A binder for this site on the metal-dependent transcriptional regulator from Halobacteriaceae has to cover a largely helical surface rich in leucine and valine while accommodating the charged side chains and polar loop groups among them. Burying nonpolar surface is favorable, but burying a polar group without a partner carries a cost. All structures and binding effects described here were computed, not measured.

Target sequence: MDAHHYLRAVYRLTDDPEERVGTGALADAVERSPAATTGAVQRLEARGLLDYEPYQGVRLTADGRERAAALHEEYETLRRFLDGVLHIDDPDEEAAALLGVVSADVLQRLDETVIPPPDDSPERPPGQRD

Starting minibinder, 71 residues: SRARDRALLRRLDDEYNKMRWMRRSLAEDDDDDDDDPEARERRKRRKRARMRRLIRIHGRLQRYLRFALLQ

Here is the predicted structure of the unmutated complex.
């Protein structure tokens, strides 16, 4: 769960894959202490997903960027479903929390499906759509 | 394929049960790096409430896919 959060944060903080993100900016983005952030960055560097330079910051490796791009697509699938199908009040926050809990296979099938919202209320007769 | 869709729904059920197990763990074992008992209780309540929302949303997702894939 924490790995998904950090990888997505680095991915979102810059469009340039060569540009480094400062650990302070990353800590702010993930809402964690600087110590927790540095620890997570070091663990992800050990996994080959981040490239960390203590004075210059963090960037995604090629593997890390591939993983972060996939996570971004999964997040967007969740967000669109939560917003457009379930009408959740805070779809951005809930999609981020569900990322890594809902498997990629499920999210791929969800993205392939055009289905009307579940009808557990009789107030909307024209909710019948393919 | 129906076999693929049934396997997917089984995976959703496993994920749902895993989240319910995690909620039980959060309710019973909350780390404390703050010595304020009231702040700790507020964090514990917030974590539980958040997990309940996530379980409900996952259940709605599960119901949605079950309806769409097995109709």
């Amino acid at each position: 769960m924490d790995a998904h959060h950090y990888l997505r944060a680095v991915y979102r903080l810059t469009d340039d894959p060569e540009e480094r993100v400062g650990t302070g900016a990353l800590a702010d983005a993930v809402e964690r202490s600087p110590a927790a952030t540095t620890g997570a960055v070091q663990r992800l560097e050990a996994r080959g997903l981040l490239d960390y330079e203590p004075y210059q910051g963090v960037r995604l490796t090629a593997d890390g960027r591939e993983r972060a791009a996939a996570l971004h697509e999964e997040y967007e699938t969740l967000r669109r479903f939560l917003d457009g199908v379930l009408h959740i009040d805070d779809p951005d926050e809930e999609a981020a929390a569900l990322l890594g809990v809902v498997s990629a296979d499920v999210l791929q099938r969800l993205d392939e499906t055009v289905i009307p919202p579940p009808d557990d209320s009789p107030e909307r007769p024209p909710g019948q759509r393919d | 394929s129906r076999a693929r869709d049934r396997a997917l729904l089984r995976r959703l059920d496993d994920e749902y049960n895993k989240m319910r197990w995690m909620r039980r763990s959060l309710a019973e074992d909350d780390d404390d790096d703050d010595d304020d008992p009231e702040a700790r209780e507020r964090r514990k309540r917030r974590k539980r409430a958040r997990m309940r929302r996530l379980i409900r949303i996952h259940g709605r997702l599960q119901r949605y896919l079950r309806f769409a894939l097995l109709q």

## Design 1: R4T + E15H

In the binder's first helix, R4 grazed target Q108, and E15 hydrogen-bonded to the backbone of target S103. R4T + E15H greatly reduced predicted binding relative to the starting design. No reliable pose emerged. Histidine may have been a poor replacement for a carboxylate accepting a backbone hydrogen bond, although the two substitutions were not separated.

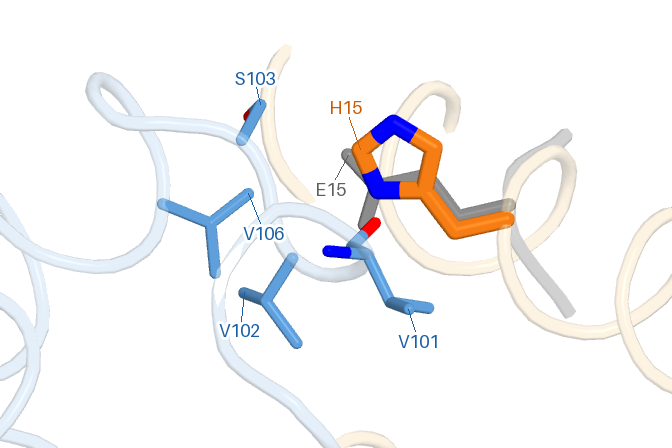
E15H near target V101, V102, S103 and V106, with the old side chain gray, the new one orange and target residues blue. Here and below, any dashes link polar atoms that lie close in one sampled model; only those that persist from model to model count as bonds in the text.

## Design 2: F67D

F67D placed a charge at a second-helix position with no persistent target contact. Predicted binding was essentially unchanged. Aspartate also stayed out of the interface, which probably explains the tolerance. The bond from binder E15 to the target S103 backbone was absent from this model, without evident cost.

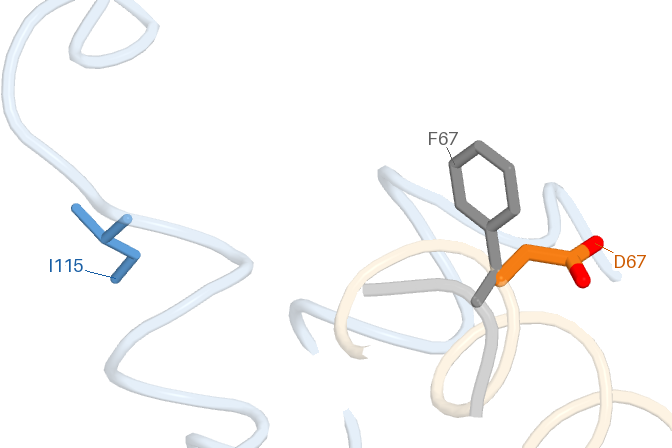
F67D shown with target I115.

## Design 3: R11H + L61W

Binder R11 formed a salt bridge with target D105, while L61 lay against target F81 and L110. R11H + L61W was predicted to weaken binding. The binder could not be placed with confidence. Tryptophan may have crowded the nonpolar patch, but a contribution from histidine could not be excluded.

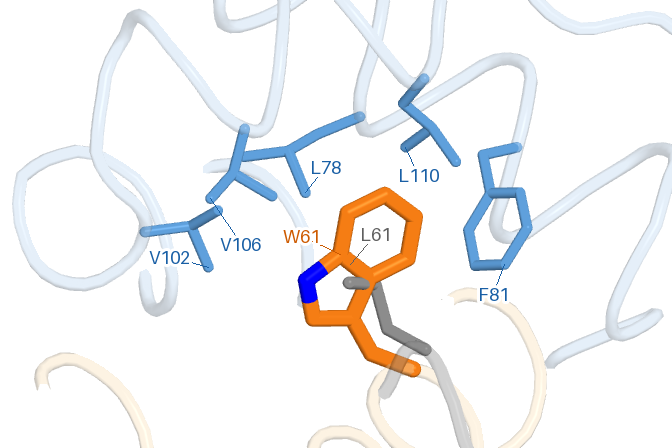
L61W, laid onto the earlier design's pose, among target L78, F81, V102, V106 and L110.

## Design 4: L8Y + R50N

L8Y + R50N replaced a first-helix leucine touching target D105, V106 and R109, and a second-helix arginine paired with target E93. Predicted affinity decreased sharply, and no dependable pose was found. The bulk of tyrosine, the removal of the salt bridge, or both could have been responsible.

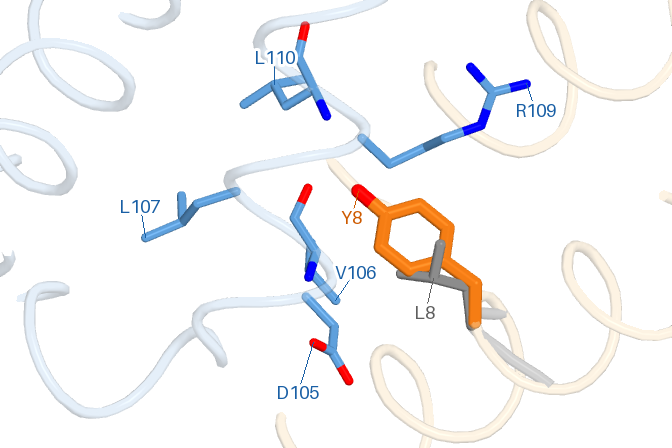
L8Y, superimposed on the earlier design's pose, beside target D105, V106, R109 and L110.

## Design 5: W21R + L69M

Binder W21, in the first helix, had no lasting target contact, and L69, near the end of the second, rested against target R109. W21R + L69M improved predicted binding, and this design became the running best. M69 kept the same partner, and R21 acquired none. A flexible methionine or one fewer unused aromatic side chain might have helped, but the contacts did not explain the gain.

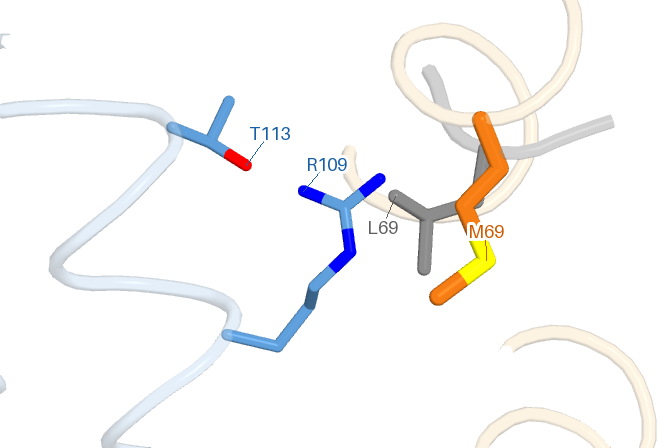
L69M next to target R109 and T113.

## Design 6: R4A

In the running best, binder R4 formed a salt bridge with target E112 but also lay near the like charge of target R109. R4A left predicted binding about the same and was not retained. Alanine only brushed target R109, and contacts from binder L8 to target D105 and binder Y64 to target L110 disappeared. Removing an attraction together with a repulsion may have balanced out.

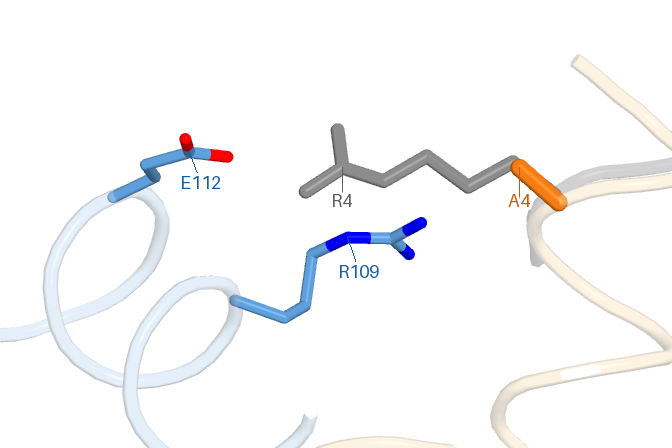
R4A with target R109 and E112.

## Design 7: L8V

L8V shortened the binder side chain lying against target D105, V106 and R109. Predicted affinity increased, and the substitution joined W21R + L69M in the running best. Valine still touched target V106 and R109, though no longer D105. Elsewhere, binder L61 gained contacts with target V102 and L110, and binder L65 with target R109. A smaller residue may have let the second helix settle closer, consistent with the poor result for the design containing L8Y.

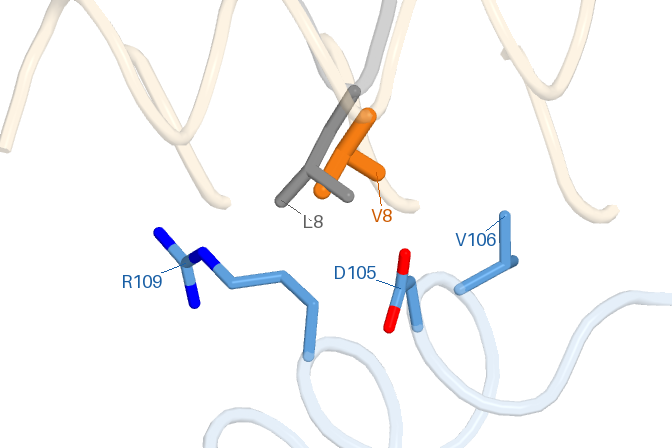
L8V alongside target D105, V106 and R109.

## Design 8: E15R + R60Y

Binder E15 touched target V102 and hydrogen-bonded to both the backbone and side chain of target S103. Binder R60 lay against target L86 and bonded to its backbone. The predicted effect of E15R + R60Y was strongly negative, with no trustworthy pose. Either substitution could have broken a backbone hydrogen bond, since arginine cannot replace glutamate as an acceptor and tyrosine lacks arginine's flexible donor group.

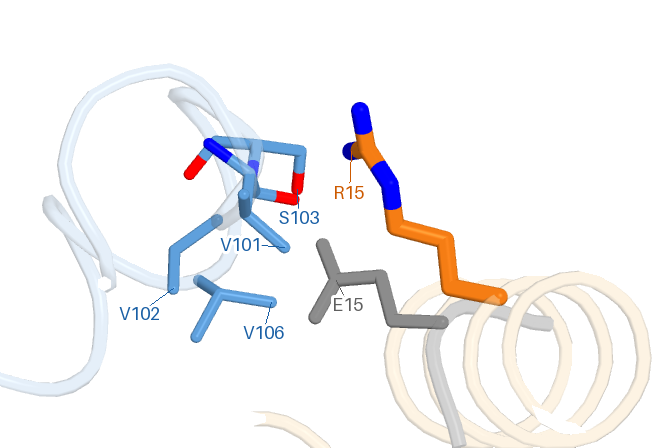
E15R near target V101, V102, S103 and V106.

## Design 9: R4Y + L65F

R4Y + L65F put aromatic rings in place of the arginine paired with target E112 and a second-helix leucine touching target R109 and L110. The pair was expected to reduce affinity substantially. Binder placement was uncertain. Because alanine had been tolerated at binder position 4, ring bulk at one or both sites was a likelier cause than the lost salt bridge.

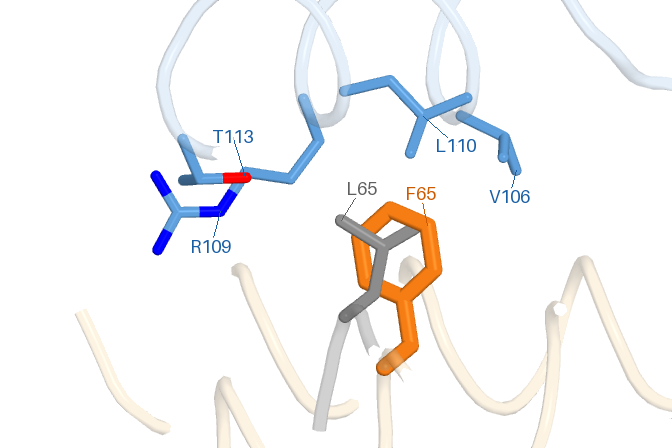
L65F among target V106, R109, L110 and T113.

## Design 10: Y64S + M69R

Binder Y64 covered target F81, V85 and L110, and M69 contacted target R109. With Y64S + M69R, predicted binding was greatly reduced, and no convincing pose remained. Serine probably left nonpolar surface uncovered, while the new arginine may have repelled target R109. Their separate contributions were unresolved.

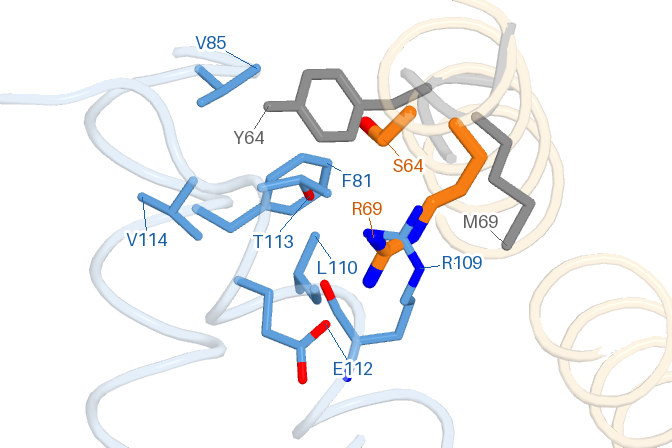
Y64S + M69R, laid onto the earlier design's pose, with target F81, V85, R109, L110 and T113.

## Design 11: L61I

L61I moved the branch point of the binder side chain touching target F81, V102 and L110. Predicted affinity was roughly unchanged, so the running best kept leucine. Isoleucine still met target F81 and L110 but not V102, suggesting that a similarly sized aliphatic residue was sufficient.

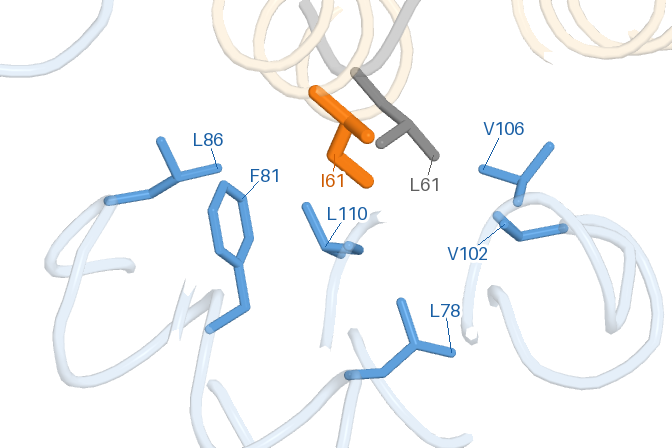
L61I amid target L78, F81, L86, V102, V106 and L110.

## Design 12: L12S + R60H

Binder L12 sat against target V106, and R60 hydrogen-bonded to the backbone of target L86. L12S + R60H was predicted to weaken binding markedly. Both new residues still touched those partners, and binder H58 gained a contact with target V102, but H60 made no backbone hydrogen bond. That loss, poorer nonpolar burial by serine, or both probably accounted for the decline.

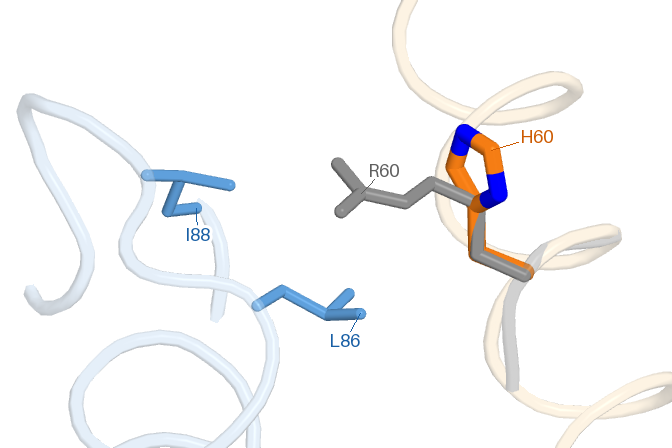
R60H beside target L86 and I88.

## Design 13: A68Y

A68Y enlarged a small second-helix residue that touched target T113. The predicted effect was about neutral, and alanine was kept. Tyrosine reached target R109 as well as T113, while binder L65 lost its contact with target R109, so one interaction may simply have replaced another.

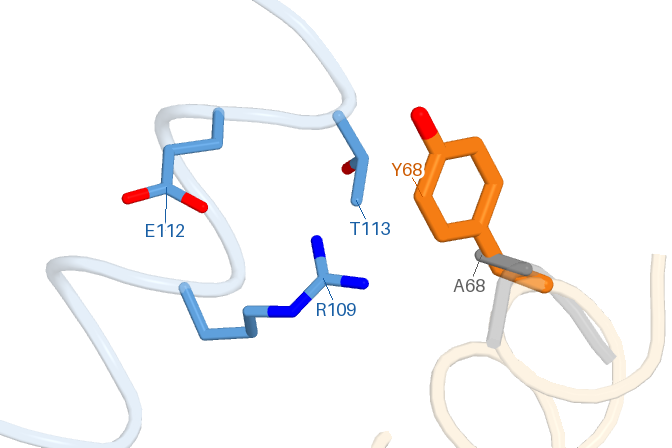
A68Y with target R109, E112 and T113.

## Design 14: R4Y + L65H

R4Y + L65H altered the binder's salt-bridge partner for target E112 and the leucine resting on target R109 and L110. Predicted affinity decreased steeply, leaving no well-defined pose. Like phenylalanine, histidine may have fitted the leucine site poorly. However, both designs also carried R4Y, which could itself have caused the losses.

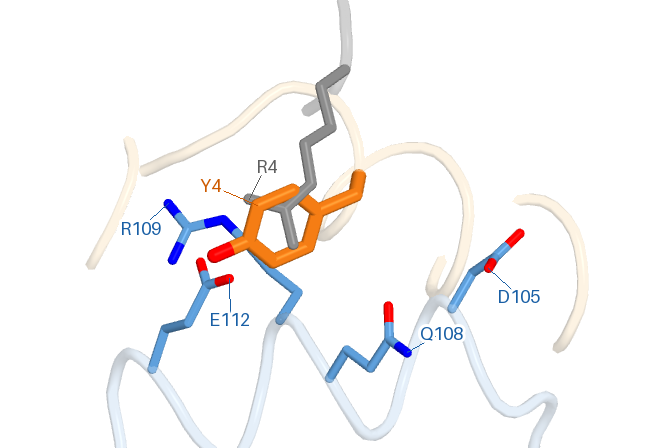
R4Y, superimposed on the earlier design's pose, near target D105, Q108, R109 and E112.

## Design 15: E15V

E15V alone replaced the binder glutamate that touched target V102 and hydrogen-bonded to target S103. Predicted binding was severely reduced. Valine contacted target V101 but formed no hydrogen bonds, and binder I57, L65 and A68 lost contacts with target L98, R109 and T113, respectively. Glutamate may therefore have helped position the whole binder, in keeping with the losses in the designs containing E15H or E15R.

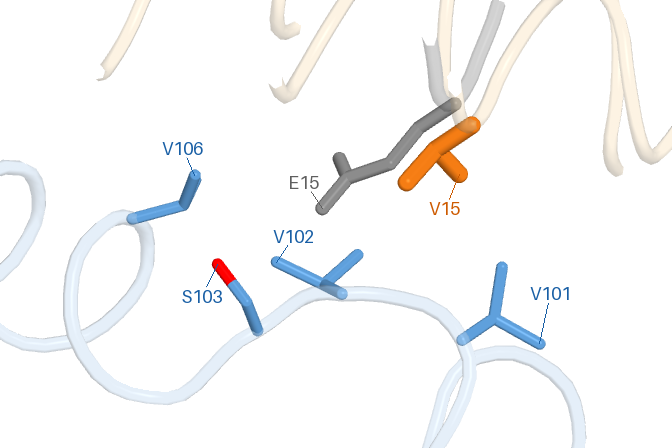
E15V next to target V101, V102, S103 and V106.

## Design 16: R11S + R23L

In the first helix, binder R11 touched target S103 and V106 and formed a salt bridge with target D105, whereas binder R23 had no consistent partner. R11S + R23L was predicted to strengthen binding and entered the running best. S11 hydrogen-bonded to target D105, L23 remained without a stable contact, and binder E15 gained one with target V101. The compact serine may have satisfied the aspartate while leaving more room near the target loop, although neither substitution was tested alone.

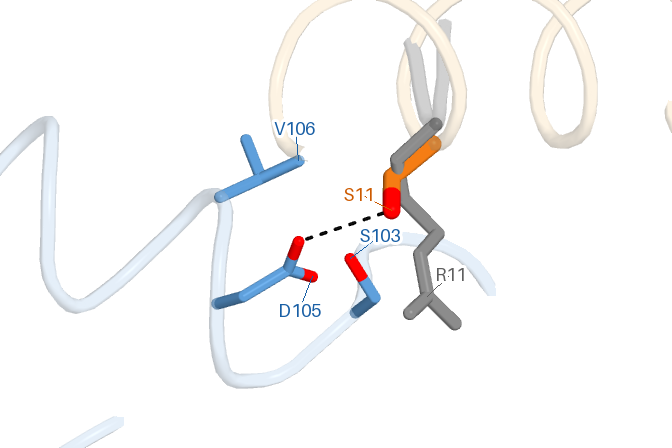
R11S beside target S103, D105 and V106.

## The final design

Design 16 was the best overall. It carried L8V + R11S + W21R + R23L + L69M, and its predicted binding was greatly improved over the start, with a confidently modelled interface.

Final sequence: SRARDRAVLRSLDDEYNKMRRMLRSLAEDDDDDDDDPEARERRKRRKRARMRRLIRIHGRLQRYLRFAMLQ

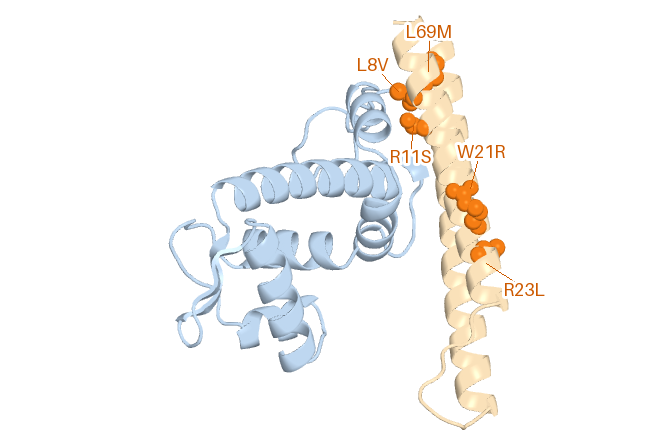
The whole final complex, with the target pale blue, the binder pale orange and side chains differing from the start as orange spheres.

## What the predictions favored

On the binder's first helix, the predictions most clearly favored glutamate at position 15, hydrogen-bonded to target S103. They preferred valine to leucine at position 8, which joined binder L12 against target V106. Serine at position 11 suited target D105, though it was tested only with R23L. Binder D5 paired with target R109 and M19 touched target V101, but neither was varied, while the salt bridge from binder R4 appeared dispensable.

On the second helix, the favored design covered target F81, V85 and L110 with a medium aliphatic residue at position 61, tyrosine at 64 and leucine at 65. Binder R60 bonded to the target L86 backbone, and M69 lay against target R109. Binder R53, L54 and I57 extended the interface toward target E94 and its neighbors but went untested.

The predictions argued against replacing binder E15. More tentatively, because the evidence came from paired substitutions, they disfavored rings at binder positions 4, 8, 60, 61 and 65, serine at 12 or 64, and a positive charge at 69.